An isoleucine on a helix of the target, a bacterial DUF2853 family protein, offered a hydrophobic foothold in a site otherwise rich in polar and charged side chains. A helical minibinder of 65 residues was modelled against it.

Target sequence: MADWAADVKKYAPDADDTVIAGIVKHCGIALQSADSSLVSFSDPAELARVRESFLKKKLGLTEDDASLDAAISSVGAKLAGTSRRNRVTVYYLLADHFGKLSLFG

Starting binder sequence: HESRAARLLRIMREYLRENREEIDENFEFGFDILDTFMEEDESEKVRKAYRDLRKEYREIIREKQ

In silico complex, binder last:
Amino acid sequence: MADWAADVKKYAPDADDTVIAGIVKHCGIALQSADSSLVSFSDPAELARVRESFLKKKLGLTEDDASLDAAISSVGAKLAGTSRRNRVTVYYLLADHFGKLSLFG
Amino acid sequence: HESRAARLLRIMREYLRENREEIDENFEFGFDILDTFMEEDESEKVRKAYRDLRKEYREIIREKQ
């Protein structure tokens, strides 16, 4: 059972279910594989893709790469207590960090 | 053994063949992730399957316009 909302709410208890569903929809088919439903914070190529595909392309952010990478690292630090970092949760916390949750709700 | 790129590719291809009428631009995010996995050293067989999947996807999207 993949309960994406429950995991998000461990870190953001007041998260809006509609916003979470929007992020789930954005991730789409990637959630069907364990490999693609997680984000590896030790994989530089993965983190670069989060920056380019999610932060720049989906969220429309124009900050420089160093600033975006710092935010990704900050989210990674919040999740350091677990070895499995769900893509839905990572994306939720990043959108929240930049005040972009309304794009999904 | 099967790479994470090959595994995701197989899942996406199976979904595309079984759900052709439901395929839309949200499927694109699967390609964003798959592109990251393809940066690993993949066999020519996997790389050909990737190109074929992208071609089939473009066909489907074009048909819906």

All structures and outcomes described here are computed predictions, untested by experiment.

That isoleucine, Ile29, was covered by the binder's Ile11, Met12, Tyr15 and Phe27. From the binder's first helix, Arg4 and Arg7 formed salt bridges with target Asp43 and Asp35, respectively. From the second, Asp32 and Glu39 did likewise with target Lys57 and Arg49. Each trial altered the running best, initially this design, and only improvements were carried forward.

In the first trial, predicted affinity following T36Y and F37T turned out far lower. Binder Thr36 had rested against target Ala45, Glu46 and Arg49, hydrogen-bonding to the arginine, while Phe37 covered target Asp35 and Ser36. The variant could not be placed reliably. Crowding by the tyrosine and loss of the phenyl ring were both plausible causes.

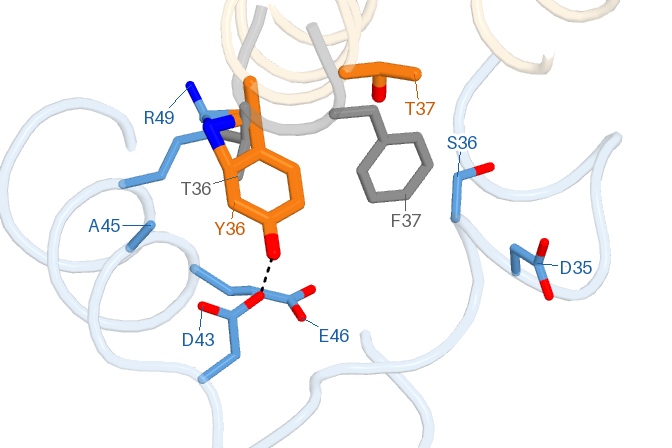
T36Y and F37T near target Ser36, Ala45, Glu46 and Arg49, with old side chains in gray, new ones in orange and target residues in blue. Throughout, dashed lines are the polar contacts of just the one model drawn; the text counts only contacts that most of the models share.

The second trial's variant, D32N with D35N, was modelled as a weaker binder. Binder Asp32 had hydrogen-bonded to target Ser53 and paired with Lys57, whereas binder Asp35 only grazed target Arg49. The new geometry was uncertain, but an amide cannot form a salt bridge, which may explain the loss.

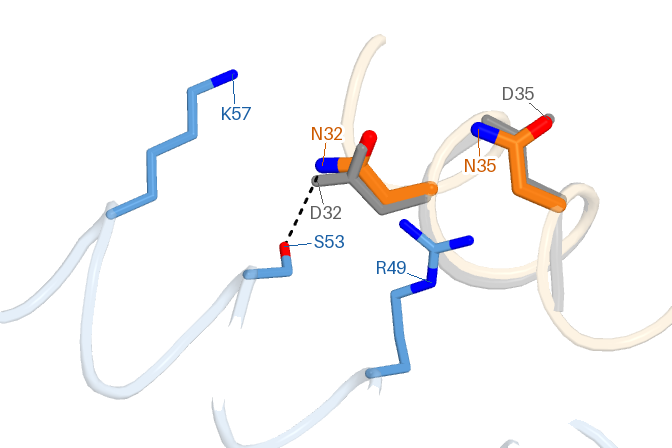
D32N and D35N beside target Arg49, Ser53 and Lys57.

In silico, affinity declined with the third trial's F29Y and D32Q. Binder Phe29 had lain among target His26, Cys27, Ala30, Arg87 and Tyr91. No dependable complex emerged, and either the hydroxyl added to that ring or the charge removed from binder position 32 could have been responsible.

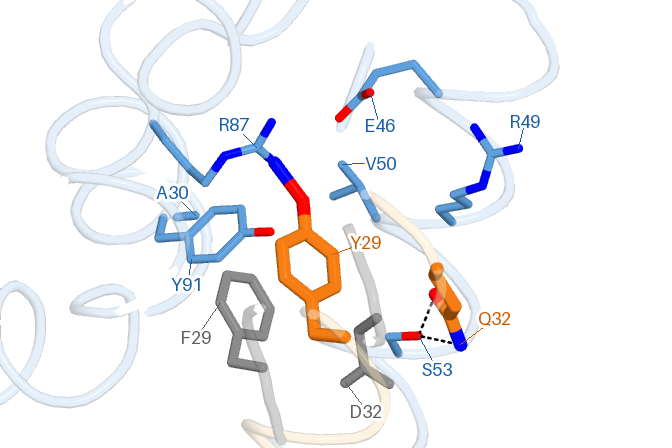
F29Y and D32Q with target Ala30, Arg49, Ser53, Arg87 and Tyr91.

M12K, T36Y and D52E, placed in the running best in the fourth trial, seemed highly unfavorable to predicted binding. Binder Met12 had touched target Ile29, and binder Asp52 had no lasting partner. The binding mode was unresolved, although another large loss with Tyr36 suggested limited room beside target Ala45 and Glu46. A lysine may also have suited Ile29 poorly.

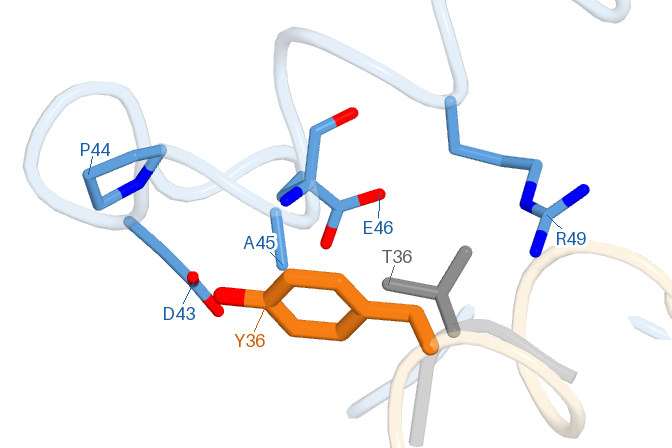
T36Y, laid onto the earlier design's pose, near target Ala45, Glu46 and Arg49.

Computed affinity following Y15R, F37Y and E39W, the fifth trial, turned out about unchanged. Binder Arg15 still touched target Ile29 and added a hydrogen bond to Gln32, while binder Tyr37 bonded to the backbone of target Ser36. Trp39 gave up the salt bridge to target Arg49, and binder Leu8 and Ile33 lost some packing. Gains and losses may have cancelled, and the starting design stayed.

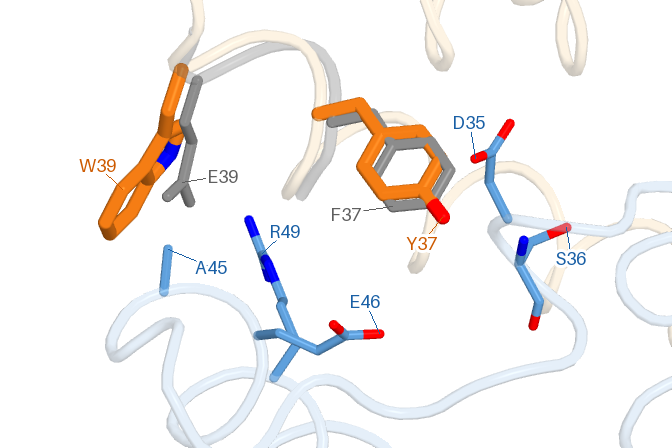
F37Y and E39W beside target Asp35, Ser36 and Arg49.

With I33V and T36A, the sixth trial gave a much stronger predicted binder, which became the running best. Val33 kept the contacts with target Ser36 and Arg87, and Ala36 stayed against Ala45 and Glu46 without the hydrogen bond to Arg49. Target Glu46 gained a salt bridge from binder Arg4 and packing from Phe37, while Arg49 switched from binder Glu39 to Asp32. Smaller side chains perhaps let the helix settle closer, though neither substitution was tried alone.

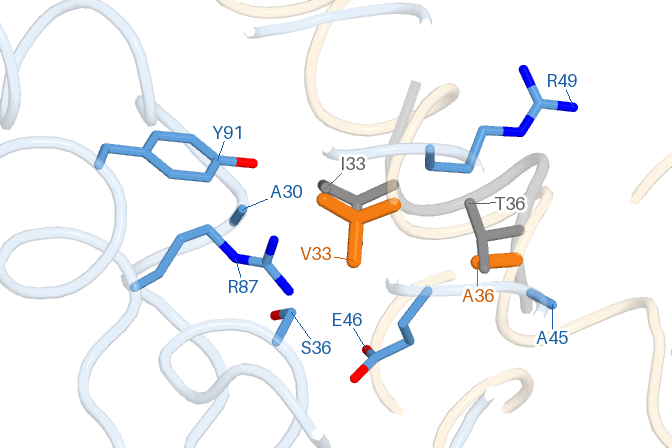
T36A and I33V with target Ser36, Ala45, Glu46 and Arg87.

In the seventh trial, modelled affinity declined sharply with L8F, N26D and F37Y. Binder Leu8 and Phe37 had both contacted target Ser36, and Asn26 had leaned on target Lys25. The variant found no trustworthy placement. Since Tyr37 had been tolerated in another setting, suspicion fell on the other substitutions or on the combination.

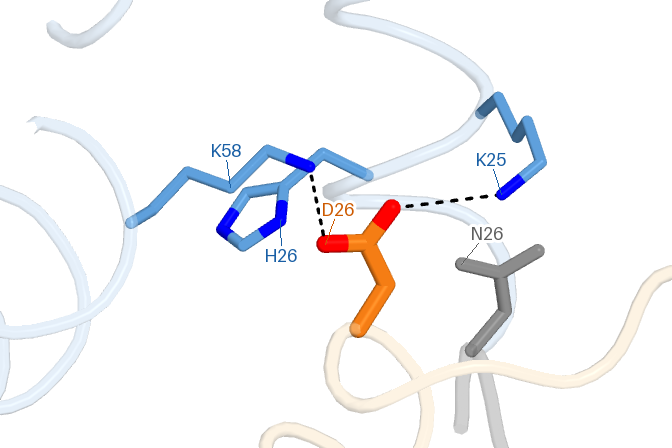
N26D near target Lys25, His26 and Lys58.

F29S and V46I, introduced in the eighth trial, appeared favorable to predicted binding and were kept. Ser29 exchanged the ring's broad packing for a hydrogen bond to the backbone of target His26. Binder Asp32 settled against target Ser53 and lost its salt bridge to Arg49. Binder position 46 made no lasting target contact, so the serine was the likelier cause, though it was not isolated.

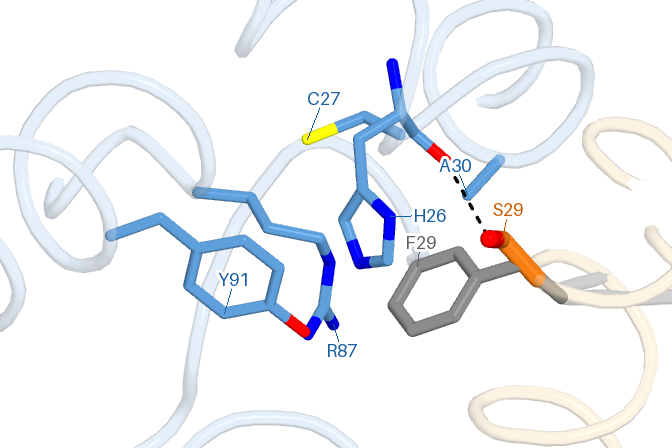
F29S among target His26, Cys27, Ala30, Arg87 and Tyr91.

Predicted affinity following Y15S and M38R turned out higher in the ninth trial, and both were carried forward. Ser15 only brushed target Ile29, where the tyrosine had packed, and binder position 38 had no stable partner before or after. The contacts did not explain the gain.

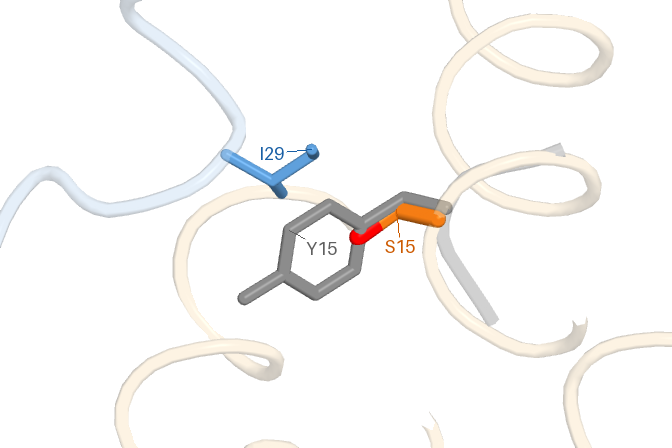
Y15S beside target Ile29.

The tenth trial's variant, R4H with R7M, was computed to be a far weaker binder. Arg4 had paired with target Asp43 and Glu46, and Arg7 with target Asp35. No reliable arrangement was found without them, suggesting that their long, positive side chains had anchored the first helix to this acidic patch.

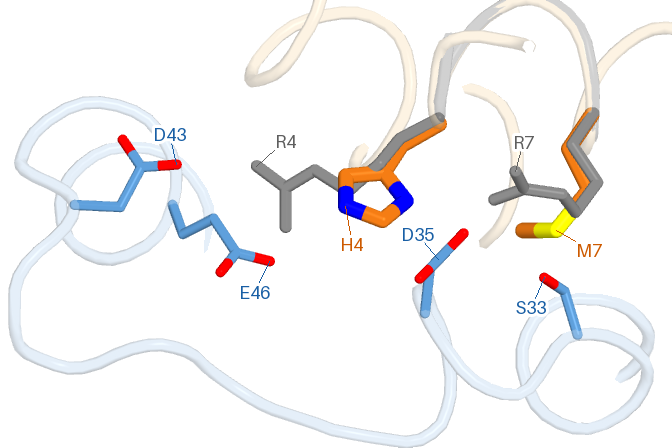
R4H and R7M, laid onto the earlier design's pose, near target Asp35, Asp43 and Glu46.

In silico, R4N with I11V, the eleventh trial, fell far below the running best in affinity. Asn4 still touched target Asp35 but formed no salt bridges, and Val11 kept target Ile29 and Gln32 while losing Ser33. Among other shifts, binder Asp32 left target Lys57 for Arg49. Loss of the arginine's charge would fit both this trial and the previous one, although reduced packing may have contributed.

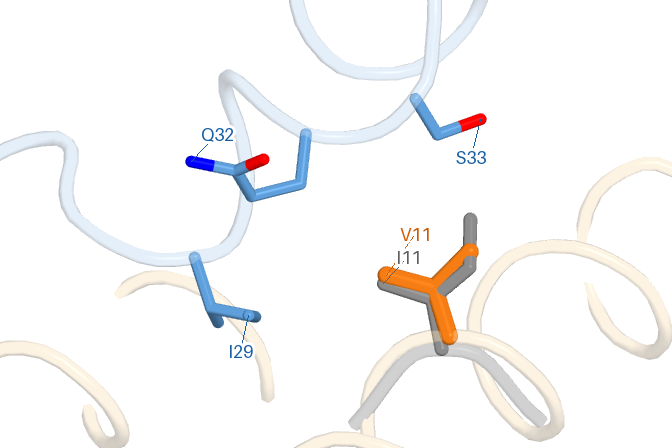
I11V with target Ile29, Gln32 and Ser33.

In the twelfth trial, L8H, D24L and F37Y seemed strongly unfavorable to modelled binding. Binder Asp24 had scarcely reached target Lys25, while Leu8 and Phe37 shared target Ser36. The new contacts were uncertain, but, as in the seventh trial, a ring at position 8 together with Tyr37 may have crowded that serine.

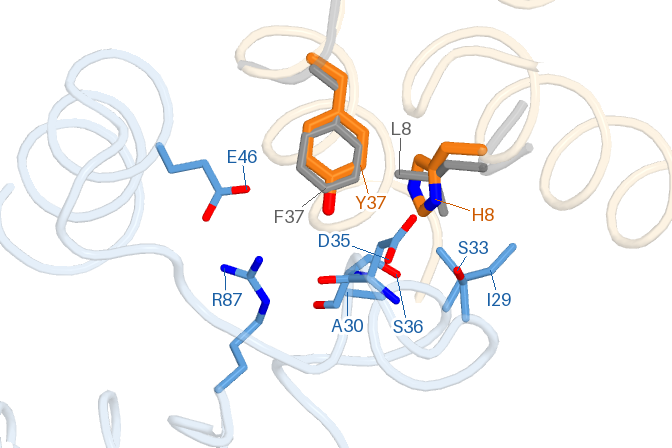
F37Y and L8H near target Ser33, Asp35, Ser36 and Glu46.

Expected affinity following N26H and E39G turned out lower in the thirteenth trial. His26 preserved the asparagine's packing and hydrogen bond to the backbone of target Lys25. Gly39 lost contact with target Ala45, and binder Asp32 again traded Lys57 for Arg49. Glycine, a poor helix former, may also have loosened the second helix.

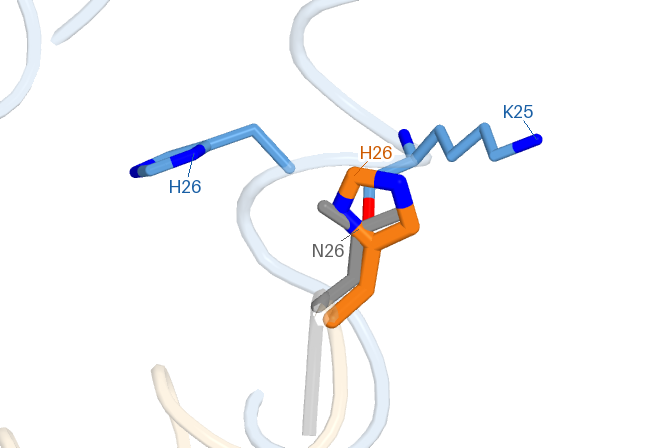
N26H beside target Lys25 and His26.

Carrying K48R, L53A and R58E, the fourteenth trial's variant was a stronger binder by prediction and became the running best. These positions lay in the third helix, without lasting target contact before or after. Binder Asn26 gained packing against target His26, but how the substitutions helped was unclear.

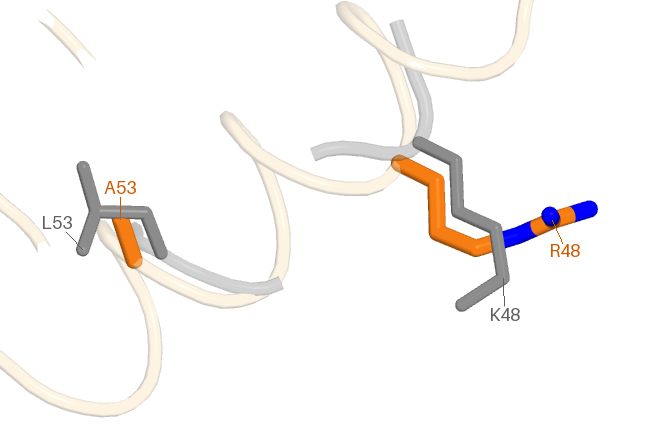
K48R and L53A, with no target residue close enough to be drawn.

Computed affinity declined steeply with S29F and A36K in the fifteenth trial. Ser29 had bonded to the backbone of target His26, and Ala36 had fitted against target Ala45, Glu46 and Arg49. The complex could not be modelled with confidence. Phenylalanine lacks the serine's hydroxyl, and lysine, like tyrosine earlier, was plausibly too large for binder position 36.

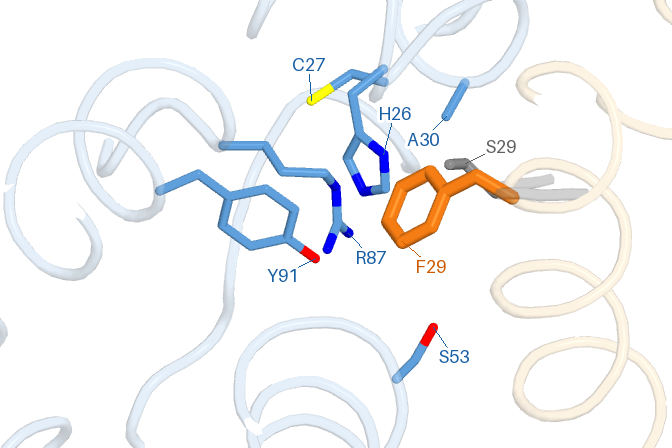
S29F among target His26, Cys27, Ala30, Arg87 and Tyr91.

D35L and F37H, placed in the running best in the sixteenth trial, appeared very unfavorable to predicted binding. Binder Asp35 had only skimmed target Arg49, whereas Phe37 covered target Asp35, Ser36 and Glu46. The smaller, more polar histidine may have covered them poorly, but no convincing structure was available to show it.

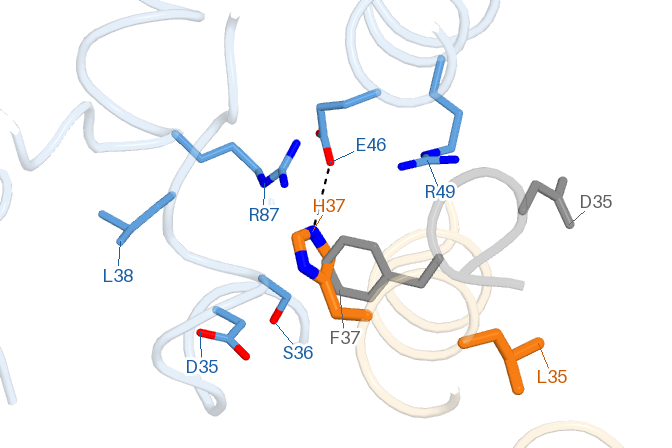
F37H and D35L near target Asp35, Ser36, Glu46 and Arg49.

The best design overall came from the fourteenth trial and carried Y15S, F29S, I33V, T36A, M38R, V46I, K48R, L53A and R58E. Its interface was modelled with confidence, and its predicted binding was far better than the starting design's.

Final binder sequence: HESRAARLLRIMRESLRENREEIDENFESGFDVLDAFREEDESEKIRRAYRDARKEYEEIIREKQ

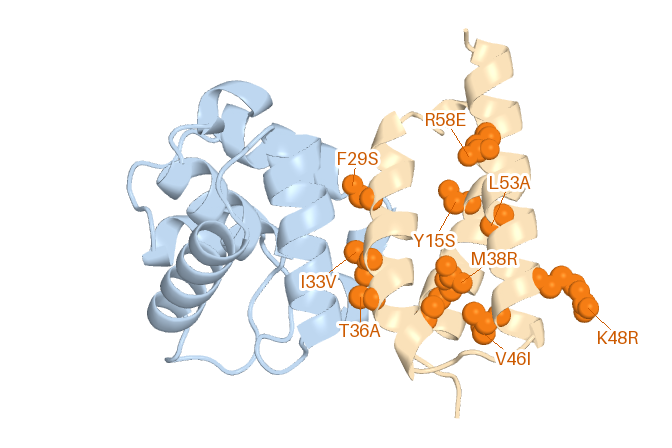
The final complex, with the target in pale blue, the binder in pale orange and side chains that differ from the start as orange spheres.

The predictions favored a binder with arginines at positions 4 and 7 facing target Asp35, Asp43 and Glu46, and an aspartate at 32 facing target Lys57. Hydrophobic Ile11, Met12 and Phe27 remained around target Ile29, and Leu8 and Phe37 over target Ser36, with Asn26 and Glu39 touching target Lys25 and Ala45, respectively. Along the second helix, the preferred designs had small side chains: serine at 29 to bond with the backbone of target His26, valine at 33 and alanine at 36. Predicted binding suffered in variants that put bulk at 36, removed the charge at 4, 7 or 32, placed a ring at 8 or glycine at 39, and in most that replaced Phe37. Because substitutions always came in groups, each preference remains an inference from the combinations tried.